# Mutations in a nanobody against a clostridial HPr family protein

The target was an HPr family phosphocarrier protein from Clostridia: MVKREVIFRCPEDMQMKAVAMLIQKASSFRSNIWLQSGERRANGKSLLGVMSLGIQDQAELEVTAEGPDEDDALETVVAYLESSELS

The starting nanobody, numbered sequentially along the chain, was: QVQLQESGGGLVQAGGSLRLSCAASGSIDNIAAMGWYRQAPGKEREFVAGINRSGKIVYADSVKGRFTISRDNAKNTVYLQMNSLKPEDTAVYYCAVVVWEEDSKGGPTYEEYEYWGQGTQVTVSS

The predicted pose of the binder on its target:
């Protein structure tokens, strides 16, 4: 099991598109993936679940991955959330 | 515990419309998102539309411009207005809600629980 804290970076008008892309990337891994915002944790492969977090630009998140490809899953999800690719 | 009551499915001709309803009851104070999934014969269940507590909405690309999700907060009810229906929309439609509940071990973390309706059949004839 691996974890990392990240700052979500996303232009305001792209938030729901970013969530949809996150689900697509997370679902490609065999590992379980969770996103935590404050005291609330959601399944990173559930679009409705991640929508429920209501994450916005600059949100502080913790990503957790657990499984056979957990290192690759964590790195991919973290890189996406840090959004050097979106800015 | 959340109970879901779905209604509005049925048989309709291509080009027609249907409106699905899903009323949530029980432990509904912590509902954070509501939405719809569907499963066609021989296919995996797919996301259709969702709306979260702040009113943000997501649609699947296959239904954008034809389907509209809405919510009545006073009734804790989510609706799916389905217009310009196609035979490809034929599926069992499931209502889903996400609820945050305290960790079963009494920690400070809230964990997600998803509750599902029993499904309602939508059949679109050509």
């Amino acid at each position: 099991m691996v974890k990392r804290e990240v700052i979500f970076r996303c232009p305001e008008d792209m938030q729901m598109k970013a969530v949809a892309m996150l689900i697509q990337k997370a679902s490609s891994f065999r590992s379980n993936i969770w996103l935590q915002s404050g005291e609330r944790r959601a399944n990173g492969k559930s679009l409705l679940g991640v929508m429920s977090l209501g994450i916005q630009d600059q949100a502080e998140l913790e990503v957790t991955a657990e499984g056979p490809d957990e290192d690759d899953a964590l790195e991919t999800v973290v890189a996406y959330l840090e959004s050097s690719e979106l800015s | 515990q959340v109970q879901l009551q779905e209604s509005g499915g049925g048989l309709v001709q291509a080009g027609g419309s249907l409106r699905l309803s899903c009323a949530a009851s029980g432990s509904i104070d912590n509902i954070a998102a509501m939405g719809w999934y569907r499963q066609a014969p021989g296919k995996e269940r797919e996301f259709v539309a969702g709306i979260n507590r702040s009113g943000k909405i997501v649609y699947a690309d296959s239904v954008k411009g034809r389907f509209t999700i809405s919510r009545d907060n006073a009734k804790n009810t989510v609706y799916l207005q389905m217009n310009s229906l196609k035979p490809e929309d034929t599926a069992v439609y499931y209502c889903a809600v996400v609820v945050w509940e305290e960790d079963s071990k009494g920690g400070p973390t809230y964990e997600e629980y998803e509750y599902w309706g029993q499904g309602t059949q939508v059949t679109v004839s050509s």

All structures and binding outcomes here were computed, and none was tested by experiment.

1. Introducing G35T brought a large decline in predicted binding. G35, in the binder's CDR1, had only grazed target L48, and with threonine there the complex could not be placed reliably. The missing side chain of glycine may have been what left room for the leucine.

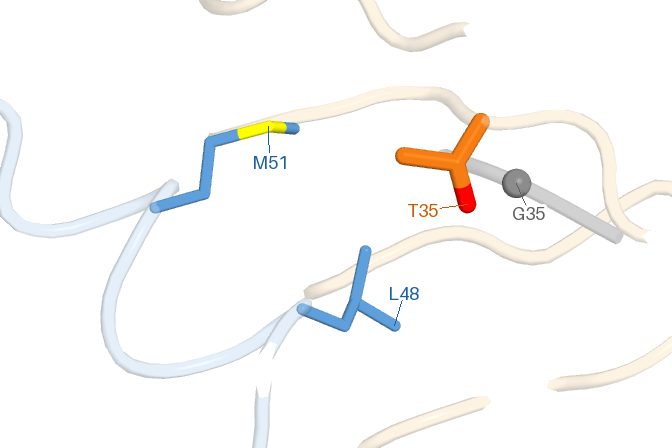
Close-up of G35T near target L48 and M51, with the old side chain gray, the new one orange and target residues blue. Only one of the repeated predictions is pictured each time, with dashes for its possible hydrogen bonds; the description keeps to bonds found in a majority of the models.

2. Under A33Y/N52I, predicted binding was worse. Binder A33 in CDR1 had rested against target L48, while binder N52 in CDR2 had contacted target M51 and hydrogen-bonded to its backbone. Tyrosine added considerable bulk and isoleucine could not make that bond, but without a dependable model of the variant, neither could be singled out.

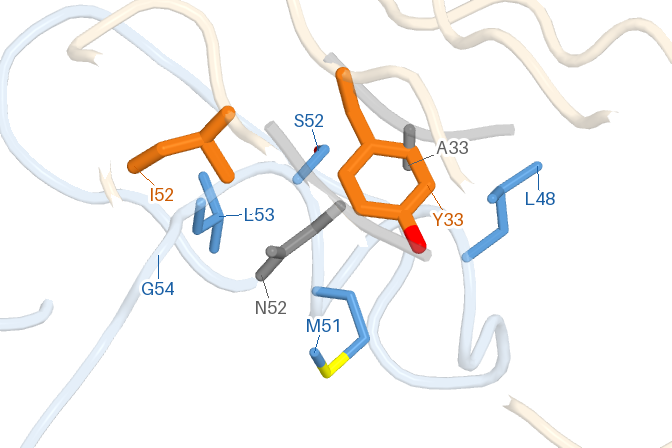
A33Y/N52I beside target L48, M51, S52, L53 and G54.

3. N52A/P108G was binding-neutral in the prediction. Alanine gave up the hydrogen bond and most of the contact with target M51, while CDR3 position 108 stayed at the fringe of target E39. The bond therefore seemed dispensable, which made crowding a likelier explanation for the previous variant.

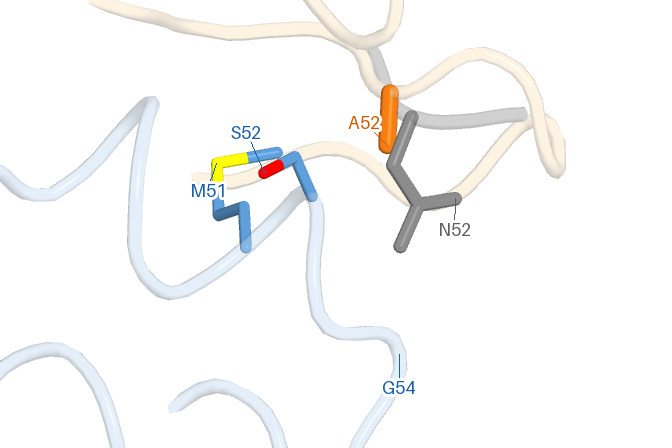
N52A beside target M51, S52 and G54.

4. Applied to the starting binder, G35W/I57E/V98I/E111Y was predicted to be highly detrimental, and no convincing complex emerged. Binder V98 had lain against target L48 and G49, whereas the other three positions had made only glancing contacts. Tryptophan at 35, where even threonine had failed, was a plausible cause, though it was not isolated.

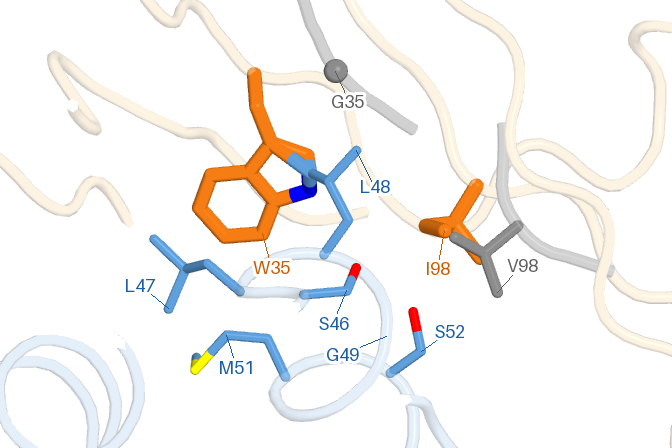
V98I and G35W near target S46, L47, L48, G49, M51 and S52.

5. The predicted affinity of G50I/I51M/I57V/E114S came out far behind that of the parent sequence, with no settled binding mode. The three CDR2 residues had brushed target M51, and binder E114 in CDR3 had hydrogen-bonded to target S46. Filling the space at G50, also near target L48, or shortening the glutamate could each have contributed.

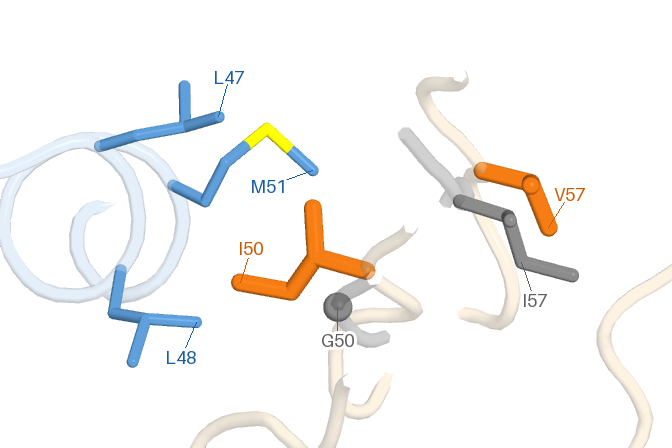
G50I and I57V near target L47, L48 and M51.

6. Introducing I57T produced no real shift in predicted binding. Isoleucine and threonine both only skimmed target M16 and M51, so this CDR2 side chain apparently had little part in the hydrophobic contact. The starting design remained the parent sequence.

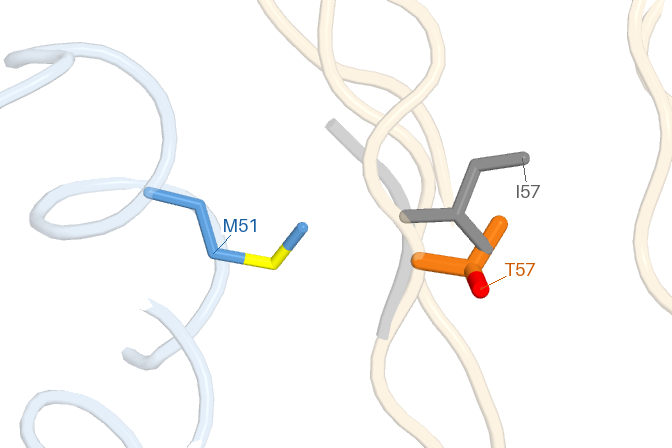
I57T beside target M51.

7. Under W100F, predicted binding was far better, and the variant became the parent sequence. The CDR3 tryptophan had lain against target R40 and S52; phenylalanine kept both and also reached target A42 and L53. Nearby, binder E111 gained contact with target R41, and binder E112 a hydrogen bond to target S46. The smaller ring probably seated more fully between the target's strand and helix, letting the loop settle closer.

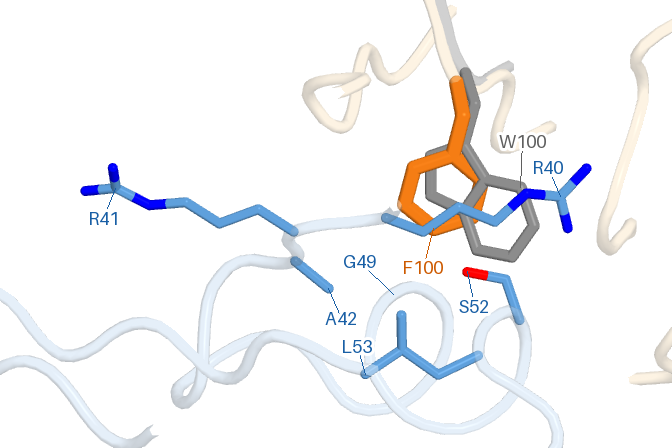
W100F among target R40, R41, A42, G49, S52 and L53.

8. K56G/T109I was a gain for predicted binding and was carried forward. Glycine at CDR2 position 56 surrendered the lysine's contact with target M16, while isoleucine at CDR3 position 109 touched target E39 as well as R41. Isoleucine may have covered the aliphatic stems of those charged residues better, or removing lysine from beside a methionine may have helped; the two were not separated.

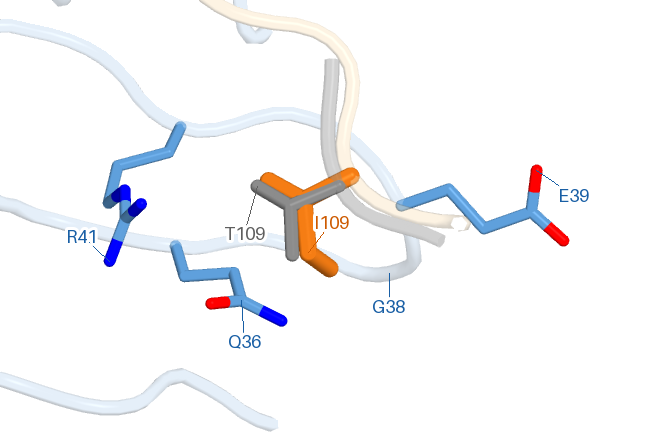
T109I near target Q36, G38, E39 and R41.

9. Applied to this parent sequence, P108N was predicted to be neutral and was not retained. Asparagine, like proline, was marginal to target E39, although neighboring binder I109 lost its contact with that residue. The loop did not appear to need proline's rigidity here.

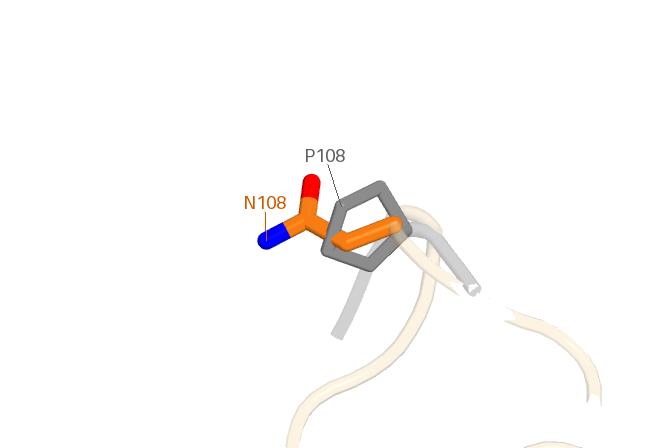
P108N, with no target residue close enough to be drawn.

10. The predicted affinity of Y110L came out even with that of the parent sequence, which stayed in place. Leucine lost the tyrosine's side-chain contacts with target E39 and R40 but preserved the backbone-to-backbone hydrogen bonds with target E39 and R41. This CDR3 position seemed to work mainly through its main chain, pairing with the edge of the target's sheet.

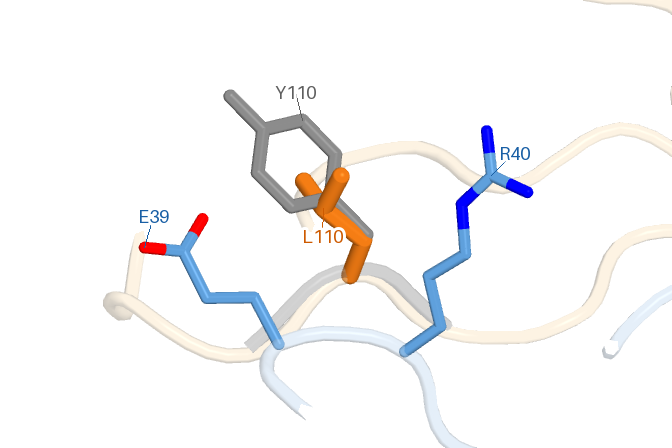
Y110L beside target E39 and R40.

11. Introducing A32G/Y110L left predicted binding about the same, and the pair was not adopted. Removing the CDR1 methyl group loosened the contact with target S52, binder L110 again held the backbone bonds, and binder I109 picked up target Q36. Since Y110L alone had been neutral, the alanine looked expendable too.

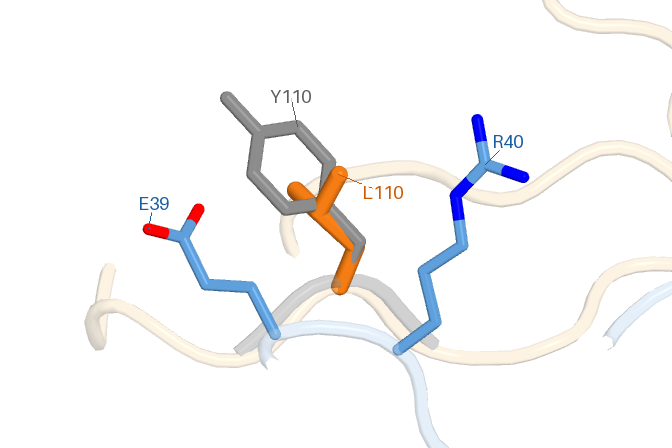
Y110L, from the A32G/Y110L variant, beside target E39 and R40.

12. Under V58Y/A96I/E111G/E112L, predicted binding was far worse. Some contacts grew: binder Y58 added target A20 and L47, and binder I96 met target L48. However, glycine at 111 abolished a salt bridge to target R41. Leucine at 112 lay against target A42 and G49 but lost the backbone pairing with R41 and the hydrogen bonds to target N43 and S46. Binder F100 also lost target A42. The added hydrophobic contact apparently could not offset a loosened CDR3, though no single mutation could be blamed.

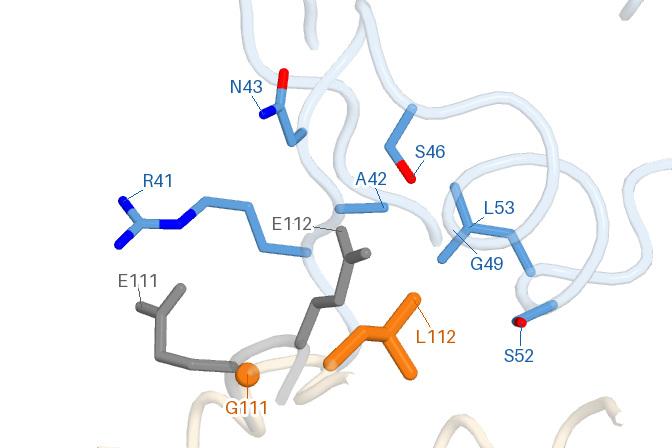
E112L and E111G near target R41, A42, N43, S46, G49, S52 and L53.

13. N30D was neutral for predicted binding and was set aside. Neither asparagine nor aspartate at this CDR1 position kept a steady contact with the target, so the new charge had no evident partner.

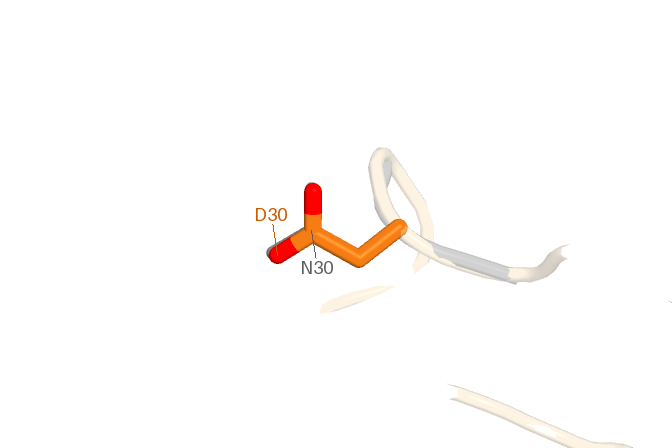
N30D, with no target residue within drawing range.

14. Applied together, A32G/P108N/Y110L/E112G were predicted to be beneficial, and the variant became the parent sequence. The first three behaved much as in their earlier, neutral variants. Glycine at 112 lost the contacts with target A42, N43 and S46 but, unlike the earlier leucine, kept the backbone bond to target R41. Binder F100 lost target A42, and binder I109 lost target R41. These thinner contacts did not explain the improvement. Glycine may have eased the backbone pairing, but E112G was never tested alone.

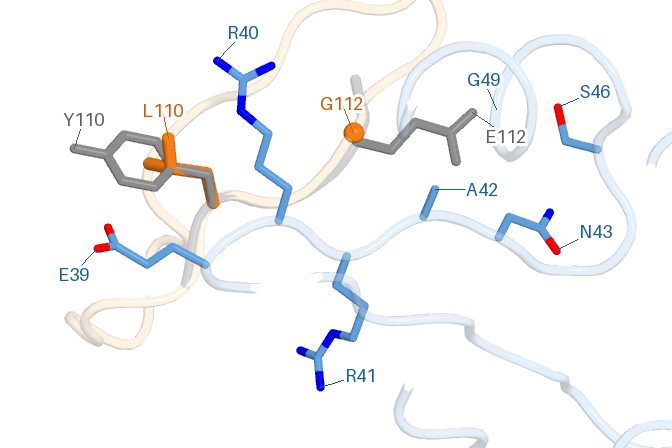
Y110L and E112G near target E39, R40, R41, A42, N43, S46 and G49.

15. The predicted affinity of N30D/V58L came out level with that of the parent sequence, so neither mutation was kept. Binder D30 now formed a salt bridge with target R40, and the longer L58 in CDR2 added target L47 to its contacts with target M16 and M51. Both were chemically reasonable additions, yet together they brought no net benefit.

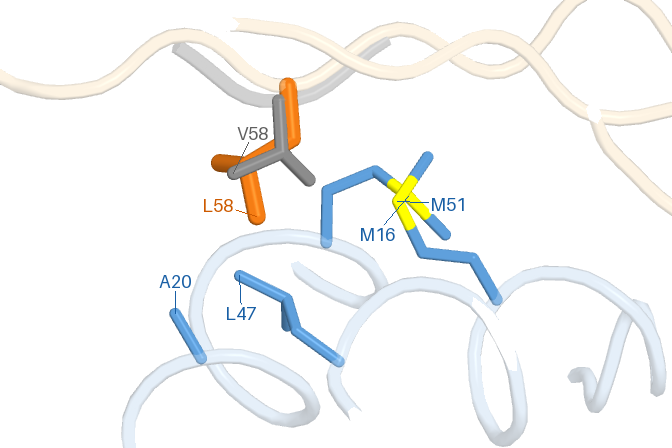
V58L near target M16, A20, L47 and M51.

16. Introducing V58L/G106R gave no appreciable shift in predicted binding, and the parent sequence stood. Binder L58 again reached target L47, and framework Y37 gained a hydrogen bond to the backbone of target L48. CDR3 position 106 stayed clear of the target as either glycine or arginine. Valine at 58 seemed to cover the hydrophobic patch well enough already.

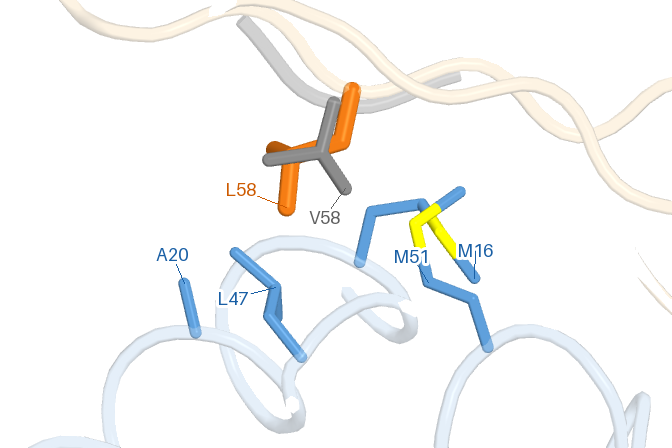
V58L, from the V58L/G106R variant, near target M16, A20, L47 and M51.

17. Under N30D alone, predicted binding was essentially unaffected, and the mutation was not kept. Aspartate again turned a glancing approach to target R40 into a salt bridge. At the rim of the interface, such an ion pair may barely repay the cost of displacing water.

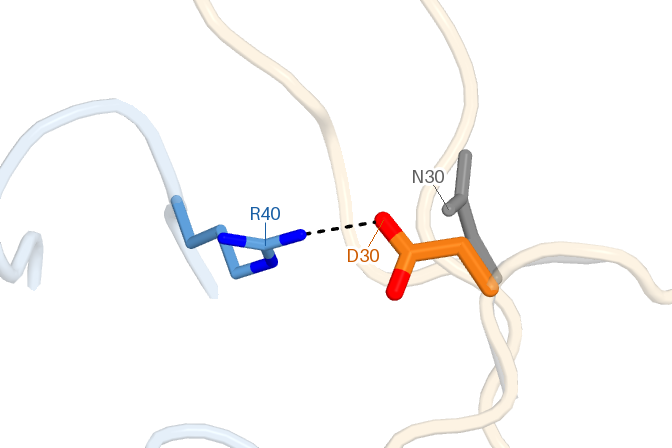
N30D beside target R40.

The best design overall was variant 14, which carried A32G/K56G/W100F/P108N/T109I/Y110L/E112G. It had a confidently modelled interface and was predicted to bind far better than the start: QVQLQESGGGLVQAGGSLRLSCAASGSIDNIGAMGWYRQAPGKEREFVAGINRSGGIVYADSVKGRFTISRDNAKNTVYLQMNSLKPEDTAVYYCAVVVFEEDSKGGNILEGYEYWGQGTQVTVSS

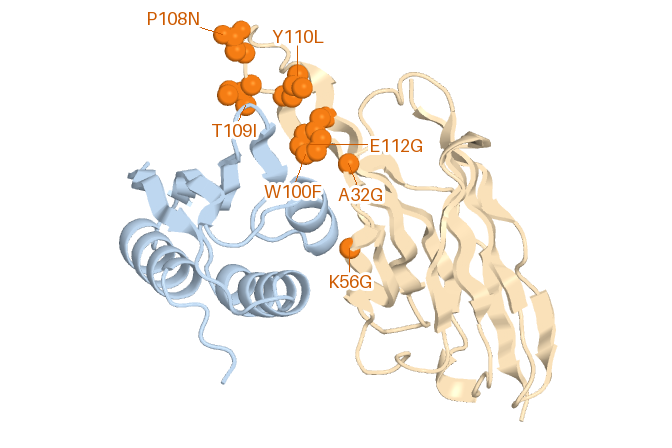
The whole final complex, with the target pale blue, the binder pale orange and side chains that differ from the start as orange spheres.

Overall, the predictions favored a binder that engaged two adjoining surfaces. The first was the target's hydrophobic helical patch of M16, L47, L48 and M51, covered by binder A33, F47, N52, V58 and V98. Compact, mostly nonpolar side chains suited it, and the extra reach of leucine at 58 added nothing evident. Every variant that enlarged binder A33, G35 or G50 fared worse, although only G35T was tested alone.

The second was the target's strand edge from E39 to R41, paired with the CDR3 backbone at binder positions 110 and 112. Leucine served as well as tyrosine at 110, and glycine sufficed at 112. Between the two surfaces, phenylalanine at binder position 100, against target R40, S52 and L53, was the clearest single preference. The best design also kept I109 against target E39, the salt bridge from E111 to target R41 and the hydrogen bond from E114 to target S46. Both glutamates were replaced only in combinations that did badly, so keeping them was the cautious reading. The predictions gave no reward for an extra salt bridge at the rim, and argued against crowding target L48 or trading the CDR3 backbone pairing for hydrophobic bulk.